# Antibody substitutions against a MoaD family protein

A strand-borne phenylalanine, flanked in the site by leucine, isoleucine and alanine, marks the surface this antibody Fv faces on a MoaD family protein from Thermoprotei. All structures and binding outcomes here are computed, not measured.

Target: MNRSVKVKIKVYMTLPETLGWKEKIIELPRDKSTFRDLLDKLEDIKKIKDDLEKKGWRLIILVNGKHIEFLNGMDTVLNDGDEIAIFPPAAGG

Starting Fv: VH: EVQLLESGGGLEQPGGSLRLSCVVSGFTISNYWMNWVRQAPGKGLEWVAIIAPGEDLTYHADSVKGRFTISRDDSKNTLFLQMNNLRAEDTAVYYCTTTKYTLGYFTYVFWGQGTLVTVSS VL: DIVMTQSPLSLPVSPGEPASISCRSTQSLLFNGKNYLDWYLQKPGQSPQLLIYLASKRASGVPDRFSGSGSGTYFTLKISRVEAEDFGVYYCVQGMDTSSTFGQGTKLEIK

Residues labelled HC or LC belong to the antibody's heavy or light chain, numbered sequentially along each; unlabelled residues are the target's. Each variant is made from the working design, the best so far, and compared with it.

## LC p.Thr98Val

How does predicted affinity change with LC p.Thr98Val?

Prediction: It holds steady. In CDR-L3, a hydrogen bond to the Gly65 backbone gives way to packing against that residue, suggesting the hydroxyl is dispensable. The starting design stays.

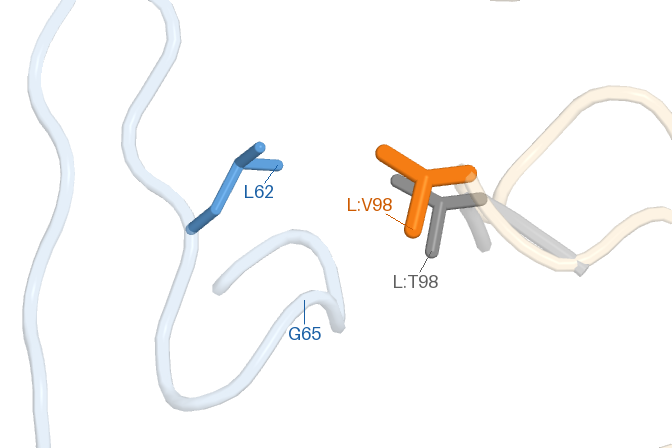
LC p.Thr98Val by Leu62 and Gly65, with the old side chain gray, the new orange and target residues blue. Dashes in these pictures mark polar contacts in a single prediction; the discussion ignores those that don't recur across predictions.

## HC p.Trp33Leu; LC p.Phe31Arg, p.Met96Leu, p.Asp97Trp

Weaker or stronger: the modelled binder with these substitutions?

Prediction: Much weaker, with no reliable pose. HC Trp33 originally covers Leu62 and Phe87, LC Phe31 and LC Met96 meet Phe70, and LC Asp97 forms a salt bridge with Lys66. Disturbing both hydrophobic patches and a charge pair may be too much.

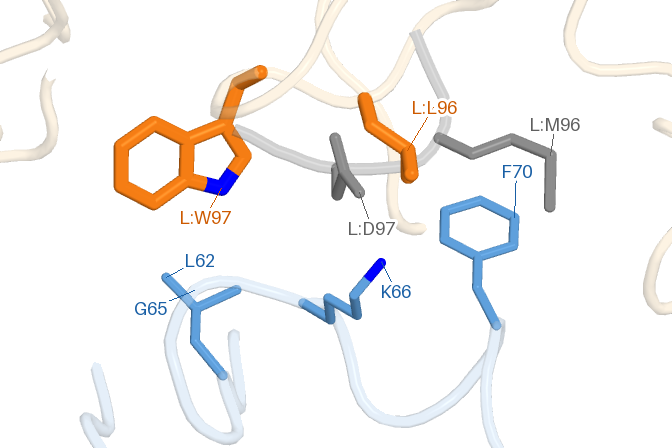
LC p.Asp97Trp and p.Met96Leu on the earlier pose, near Lys66 and Phe70.

## HC p.Gly104Gln; LC p.Phe31Tyr

Is this pair tolerated without loss of predicted affinity?

Prediction: Yes, with affinity about unchanged. HC Gln104 reaches Arg58 from CDR-H3, where glycine had no steady contact. LC Tyr31, in CDR-L1, keeps Glu69 but lets go of Phe70. Neither is adopted here.

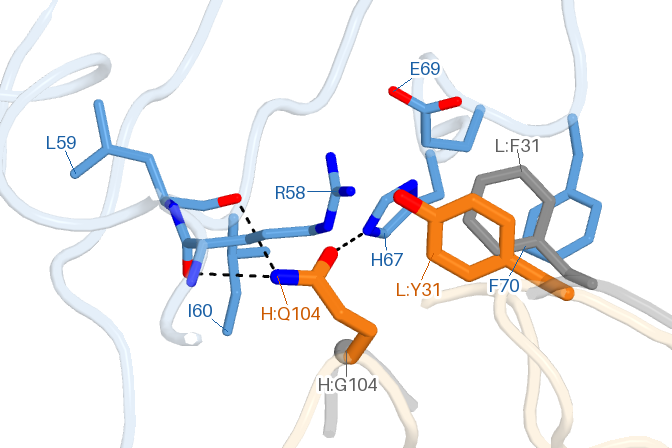
LC p.Phe31Tyr and HC p.Gly104Gln near Arg58, Glu69 and Phe70, the old binder overlaid on the new pose.

## HC p.Pro53Ile, p.Leu57Trp, p.Gly104Arg; LC p.Phe31Met

True or false: these substitutions weaken predicted binding.

Prediction: True. HC Ile53 and LC Met31 retain their predecessors' partners, and HC Trp57 adds Leu62, Gly65 and Ala85 to Tyr12 and Phe87. HC Arg104 pairs with Glu69 but lies near the positive Arg58. Repulsion may contribute, though no substitution is isolated.

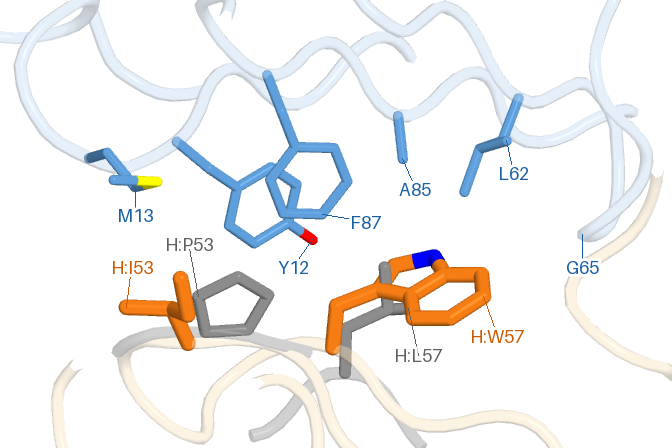
HC p.Leu57Trp and p.Pro53Ile by Tyr12, Met13 and Phe87.

## HC p.Tyr32Asp, p.Tyr105Arg; LC p.Asn32Ser, p.Thr98Asn

What happens to predicted affinity with this set?

Prediction: It falls. HC Asp32 loses tyrosine's contact with Gly92, LC Ser32 loses a faint one with Glu69, and LC Asn98 rests on Gly65 without the hydrogen bond. HC Arg105 finds no partner, so small losses may simply accumulate.

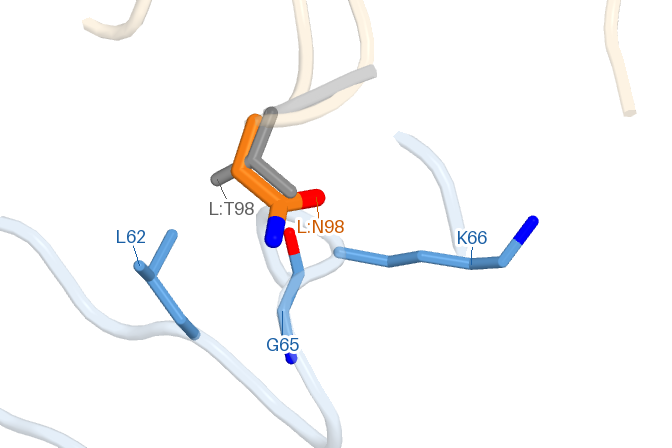
LC p.Thr98Asn near Leu62, Gly65 and Lys66.

## HC p.Leu103Arg, p.Gly104Asn

Is the binder with this pair expected to be weaker or stronger?

Prediction: Stronger, and it becomes the working design. Neither CDR-H3 position had a steady contact before, and now HC Asn104 only grazes Arg58. The contacts do not explain the gain.

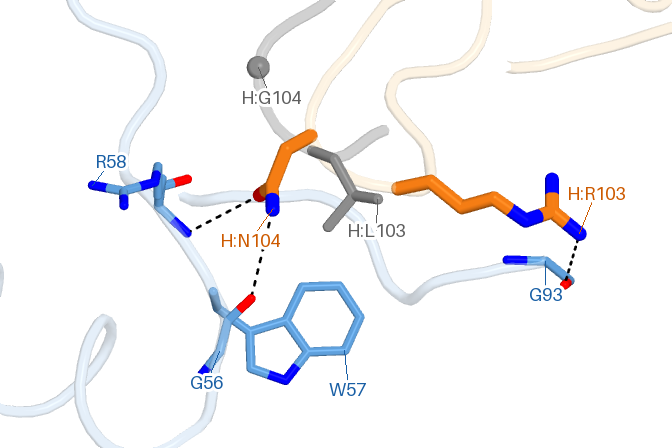
HC p.Gly104Asn and p.Leu103Arg near target Trp57 and Arg58, the old binder overlaid on the new pose.

## HC p.Ala52Pro, p.Pro53Val, p.Leu57Ser; LC p.Met96Leu

Does predicted affinity survive these substitutions?

Prediction: No, it drops sharply, and the pose is uncertain. The three original CDR-H2 residues all touch Phe87, while LC Met96 lies against His67, Glu69 and Phe70. Moving a proline may reshape the loop, and serine offers little hydrophobic cover.

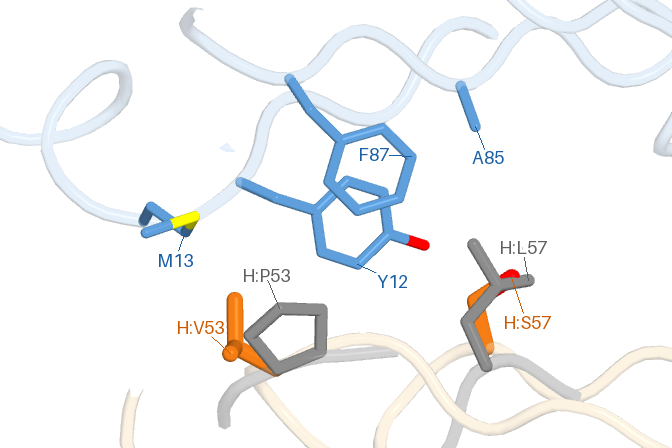
HC p.Pro53Val and p.Leu57Ser near Tyr12, Met13 and Phe87.

## LC p.Asp97Asn

True or false: LC p.Asp97Asn lowers predicted affinity.

Prediction: False; it barely shifts. Asparagine preserves the Phe70 contact and the hydrogen bond to the His67 backbone, and also touches Lys66. The negative charge appears unnecessary, but the working design keeps aspartate.

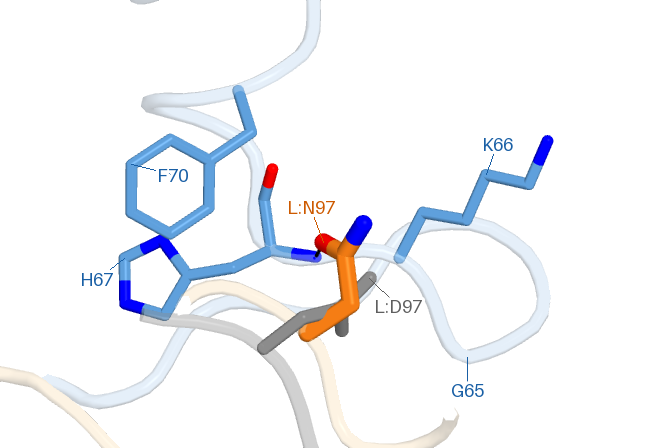
LC p.Asp97Asn beside Lys66, His67 and Phe70.

## HC p.Lys100Met; LC p.Phe31Asn, p.Met96Tyr, p.Asp97Tyr

Describe the change in predicted affinity from this set.

Prediction: It falls steeply, leaving no dependable pose. HC Lys100 only brushed Ala91, but all three LC positions bordered Phe70. Removing one ring and adding two may spoil that fit.

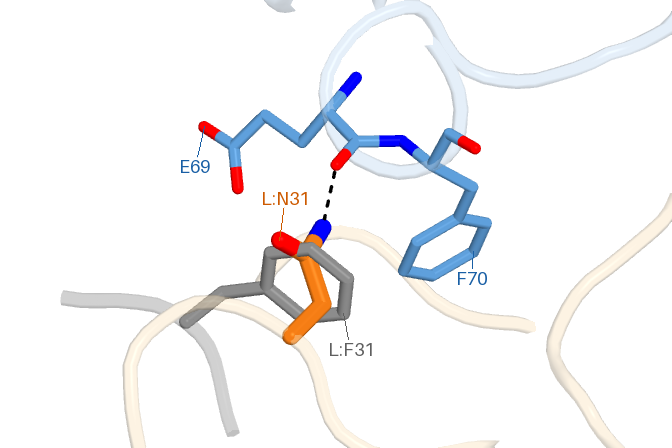
LC p.Phe31Asn near Glu69 and Phe70.

## HC p.Tyr59His; LC p.Asp97Arg

Weaker or stronger: predicted binding with this pair?

Prediction: Far weaker, and the binder cannot be placed with confidence. HC Tyr59 lay on Leu62 and Gly65, and LC Asp97 bonded to the His67 backbone. Histidine may cover less surface, or arginine may be unwelcome near Lys66.

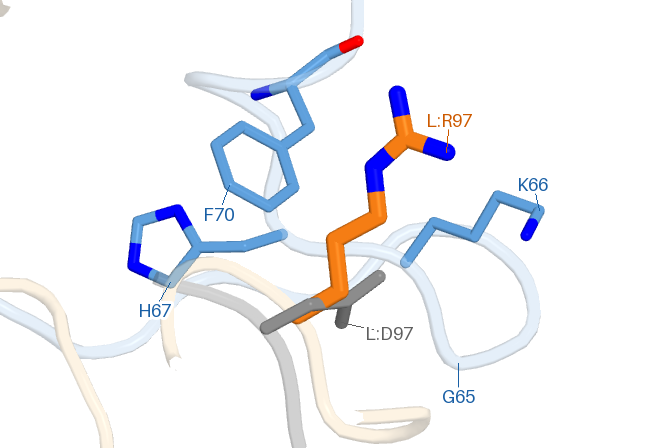
LC p.Asp97Arg on the earlier pose, near Lys66, His67 and Phe70.

## HC p.Leu57Phe

Is HC p.Leu57Phe tolerated without loss of predicted affinity?

Prediction: No, affinity declines. The ring keeps leucine's partners, Tyr12 and Phe87, and adds Leu62, Gly65 and Ala85. Broader contact evidently need not mean a better fit, and the cause of the loss is unclear.

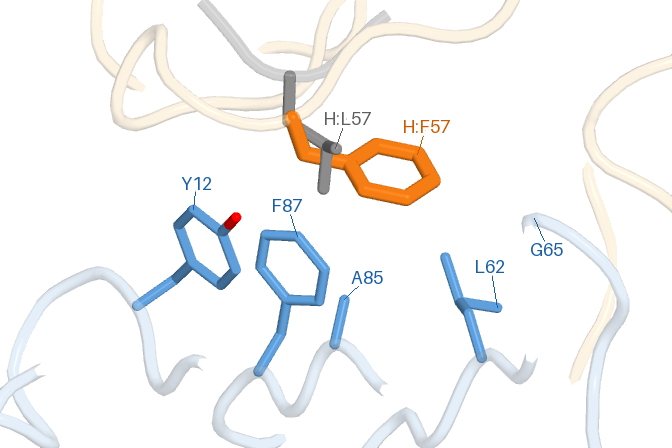
HC p.Leu57Phe among Tyr12, Leu62, Ala85 and Phe87.

## HC p.Leu57Trp, p.Tyr101Phe; LC p.Phe31Tyr, p.Thr98Val

True or false: these substitutions make a weaker predicted binder.

Prediction: False, it becomes stronger, and all four enter the working design. HC Trp57 again spreads across the Phe87 patch, HC Phe101 adds His67 to Ile60, and HC Glu55 gains a hydrogen bond to the Met13 backbone. LC Tyr31 releases Phe70, while LC Val98 keeps Leu62 without bonding to Gly65. Nonpolar side chains plausibly suit these hydrophobic strands, but credit belongs to the set.

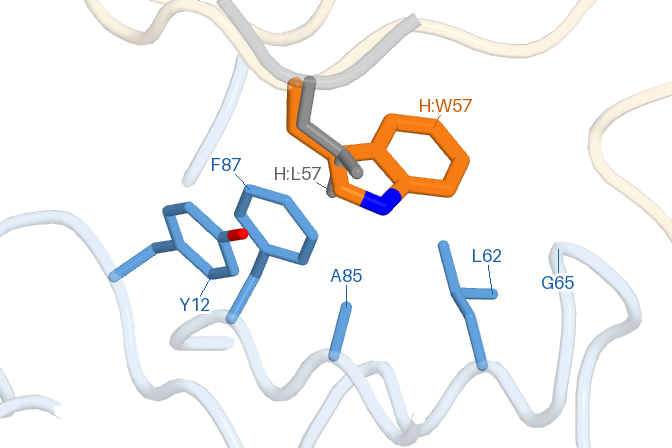
HC p.Leu57Trp among Tyr12, Leu62, Ala85 and Phe87.

## HC p.Trp33Phe, p.Phe101Pro

How does predicted affinity respond to this pair?

Prediction: It falls a long way. HC Phe33, in CDR-H1, keeps Phe87 but loses Ile60; HC Pro101 keeps Ile60 but loses His67. Hydrogen bonds to the Met13 and His67 backbones also disappear. The smaller side chains probably underfill the interface.

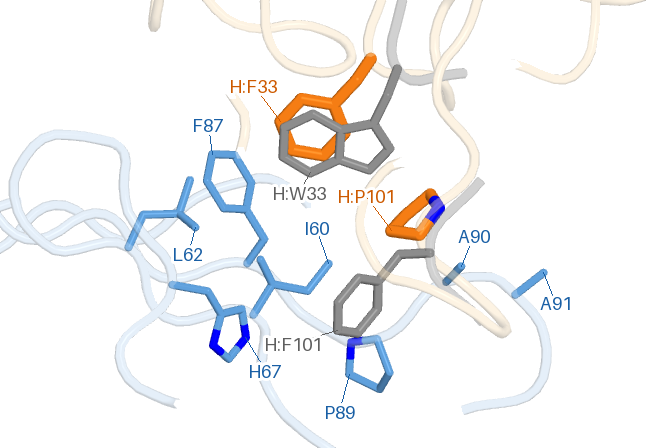
HC p.Phe101Pro and p.Trp33Phe around Ile60, His67 and Phe87.

## HC p.Trp57Leu, p.Lys100Pro, p.Thr102Asp, p.Asn104Ile

Weaker or stronger: the computed binder with this set?

Prediction: Much weaker. HC Leu57 retreats to Tyr12 and Phe87, HC Pro100 loses Gly93, HC Asp102 gains Ala90, and HC Ile104 leaves Arg58 for His67 and Phe70. The pose shifts and the same two hydrogen bonds break, perhaps because CDR-H3 is reshaped.

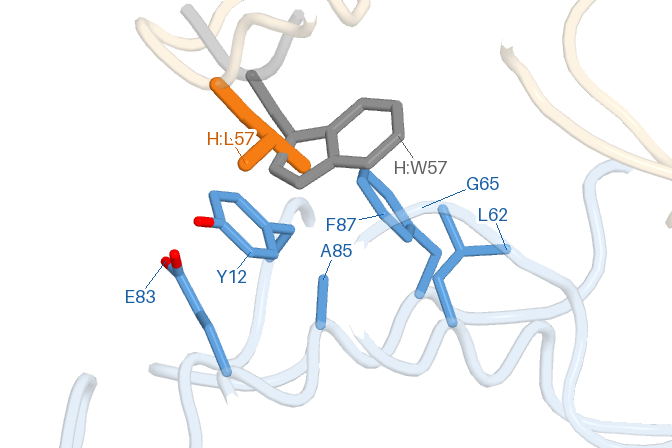
HC p.Trp57Leu near Tyr12, Leu62 and Phe87.

## HC p.Ala52Leu, p.Lys100Pro

Is predicted affinity preserved with this pair?

Prediction: No, the loss is large and no trustworthy pose emerges. HC Ala52 sat against Phe87, where leucine may not fit. HC Lys100 touched Gly93, and proline there could constrain CDR-H3.

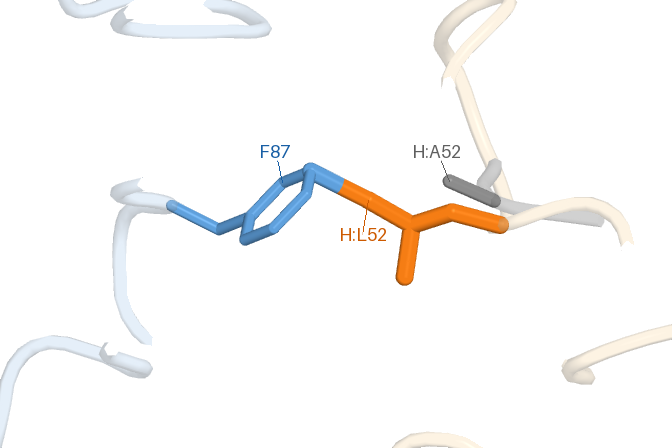
HC p.Ala52Leu beside Phe87.

## HC p.Thr102Asn

True or false: HC p.Thr102Asn weakens predicted binding.

Prediction: False, binding strengthens, and the working design takes it. Neither side chain holds a steady contact, but neighbouring HC Phe101 gains Arg58, Pro88 and a backbone-to-backbone hydrogen bond with Ala90. The benefit seems indirect, through loop positioning.

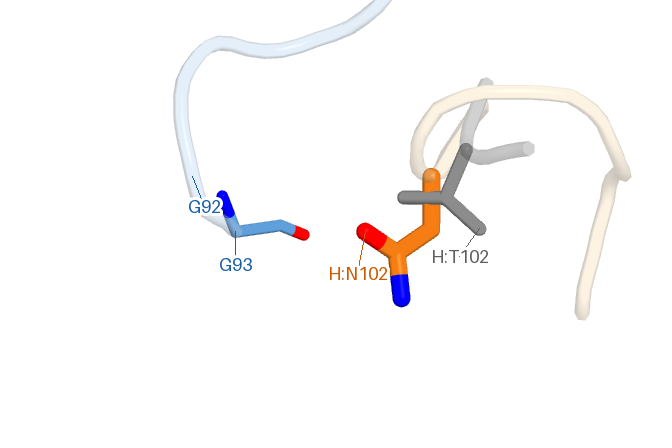
HC p.Thr102Asn near Gly92 and Gly93, the old binder overlaid on the new pose.

## HC p.Lys100Leu, p.Phe101Tyr

Describe the change in predicted affinity from this pair.

Prediction: It falls. HC Leu100 merely skims the target's tail. HC Tyr101 bonds to the Arg58 backbone but gives up Pro88 and the Ala90 bond. HC Arg103 and LC Gly95 lose hydrogen bonds to Arg58, as does LC Tyr31 to Lys49. One new bond apparently cannot replace that network.

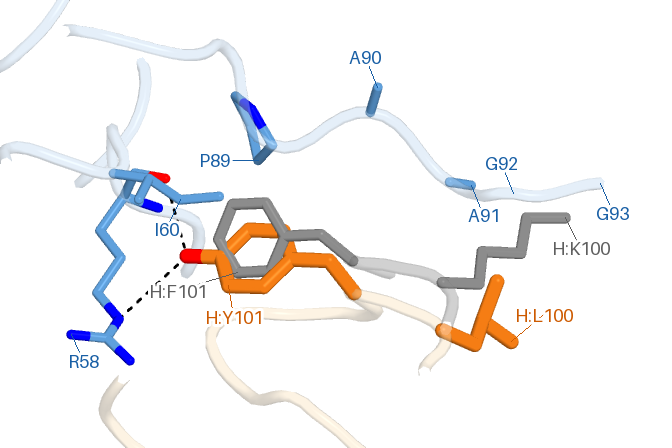
HC p.Phe101Tyr and p.Lys100Leu near Arg58, Ile60 and Ala90.

## What this target wants from a binder

The best design, predicted to bind far better than the start, carries HC p.Leu57Trp, p.Tyr101Phe, p.Thr102Asn, p.Leu103Arg and p.Gly104Asn, with LC p.Phe31Tyr and p.Thr98Val.

Final Fv: VH: EVQLLESGGGLEQPGGSLRLSCVVSGFTISNYWMNWVRQAPGKGLEWVAIIAPGEDWTYHADSVKGRFTISRDDSKNTLFLQMNNLRAEDTAVYYCTTTKFNRNYFTYVFWGQGTLVTVSS VL: DIVMTQSPLSLPVSPGEPASISCRSTQSLLYNGKNYLDWYLQKPGQSPQLLIYLASKRASGVPDRFSGSGSGTYFTLKISRVEAEDFGVYYCVQGMDVSSTFGQGTKLEIK

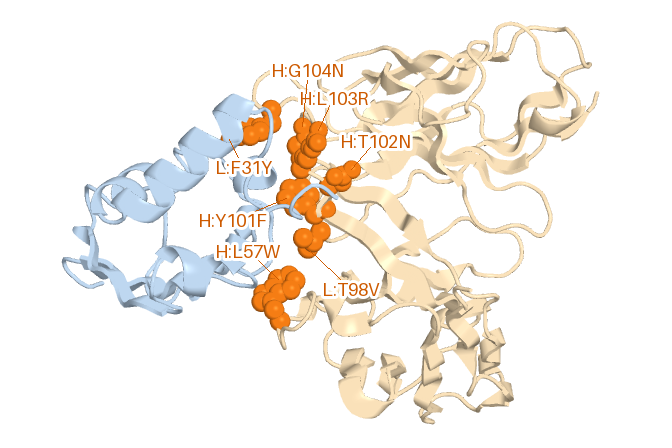
The final complex, target pale blue and binder pale orange, with changed side chains as orange spheres.

The predictions favor hydrophobic cover on the target's strands: large HC Trp33 and HC Trp57 with small HC Ala52 around Phe87, and HC Phe101 and LC Val98 on Ile60. HC Pro53 meets Met13, and HC Tyr59 meets Gly65. Around Phe70 they favor flexible LC Met96 and a compact polar residue, aspartate or asparagine, at LC position 97.

Polar residues suit the remaining contacts. HC Asn102 appears to position CDR-H3, HC Arg103 and HC Asn104 use their backbones to bond with Arg58, and LC Tyr31 bonds to Lys49 and Glu53.

The predictions disfavor phenylalanine at HC position 57. They also warn against shrinking HC Trp33, enlarging HC Ala52 or LC Asp97, replacing LC Met96, and putting proline at HC position 100 or 101, although those changes appear only in combinations.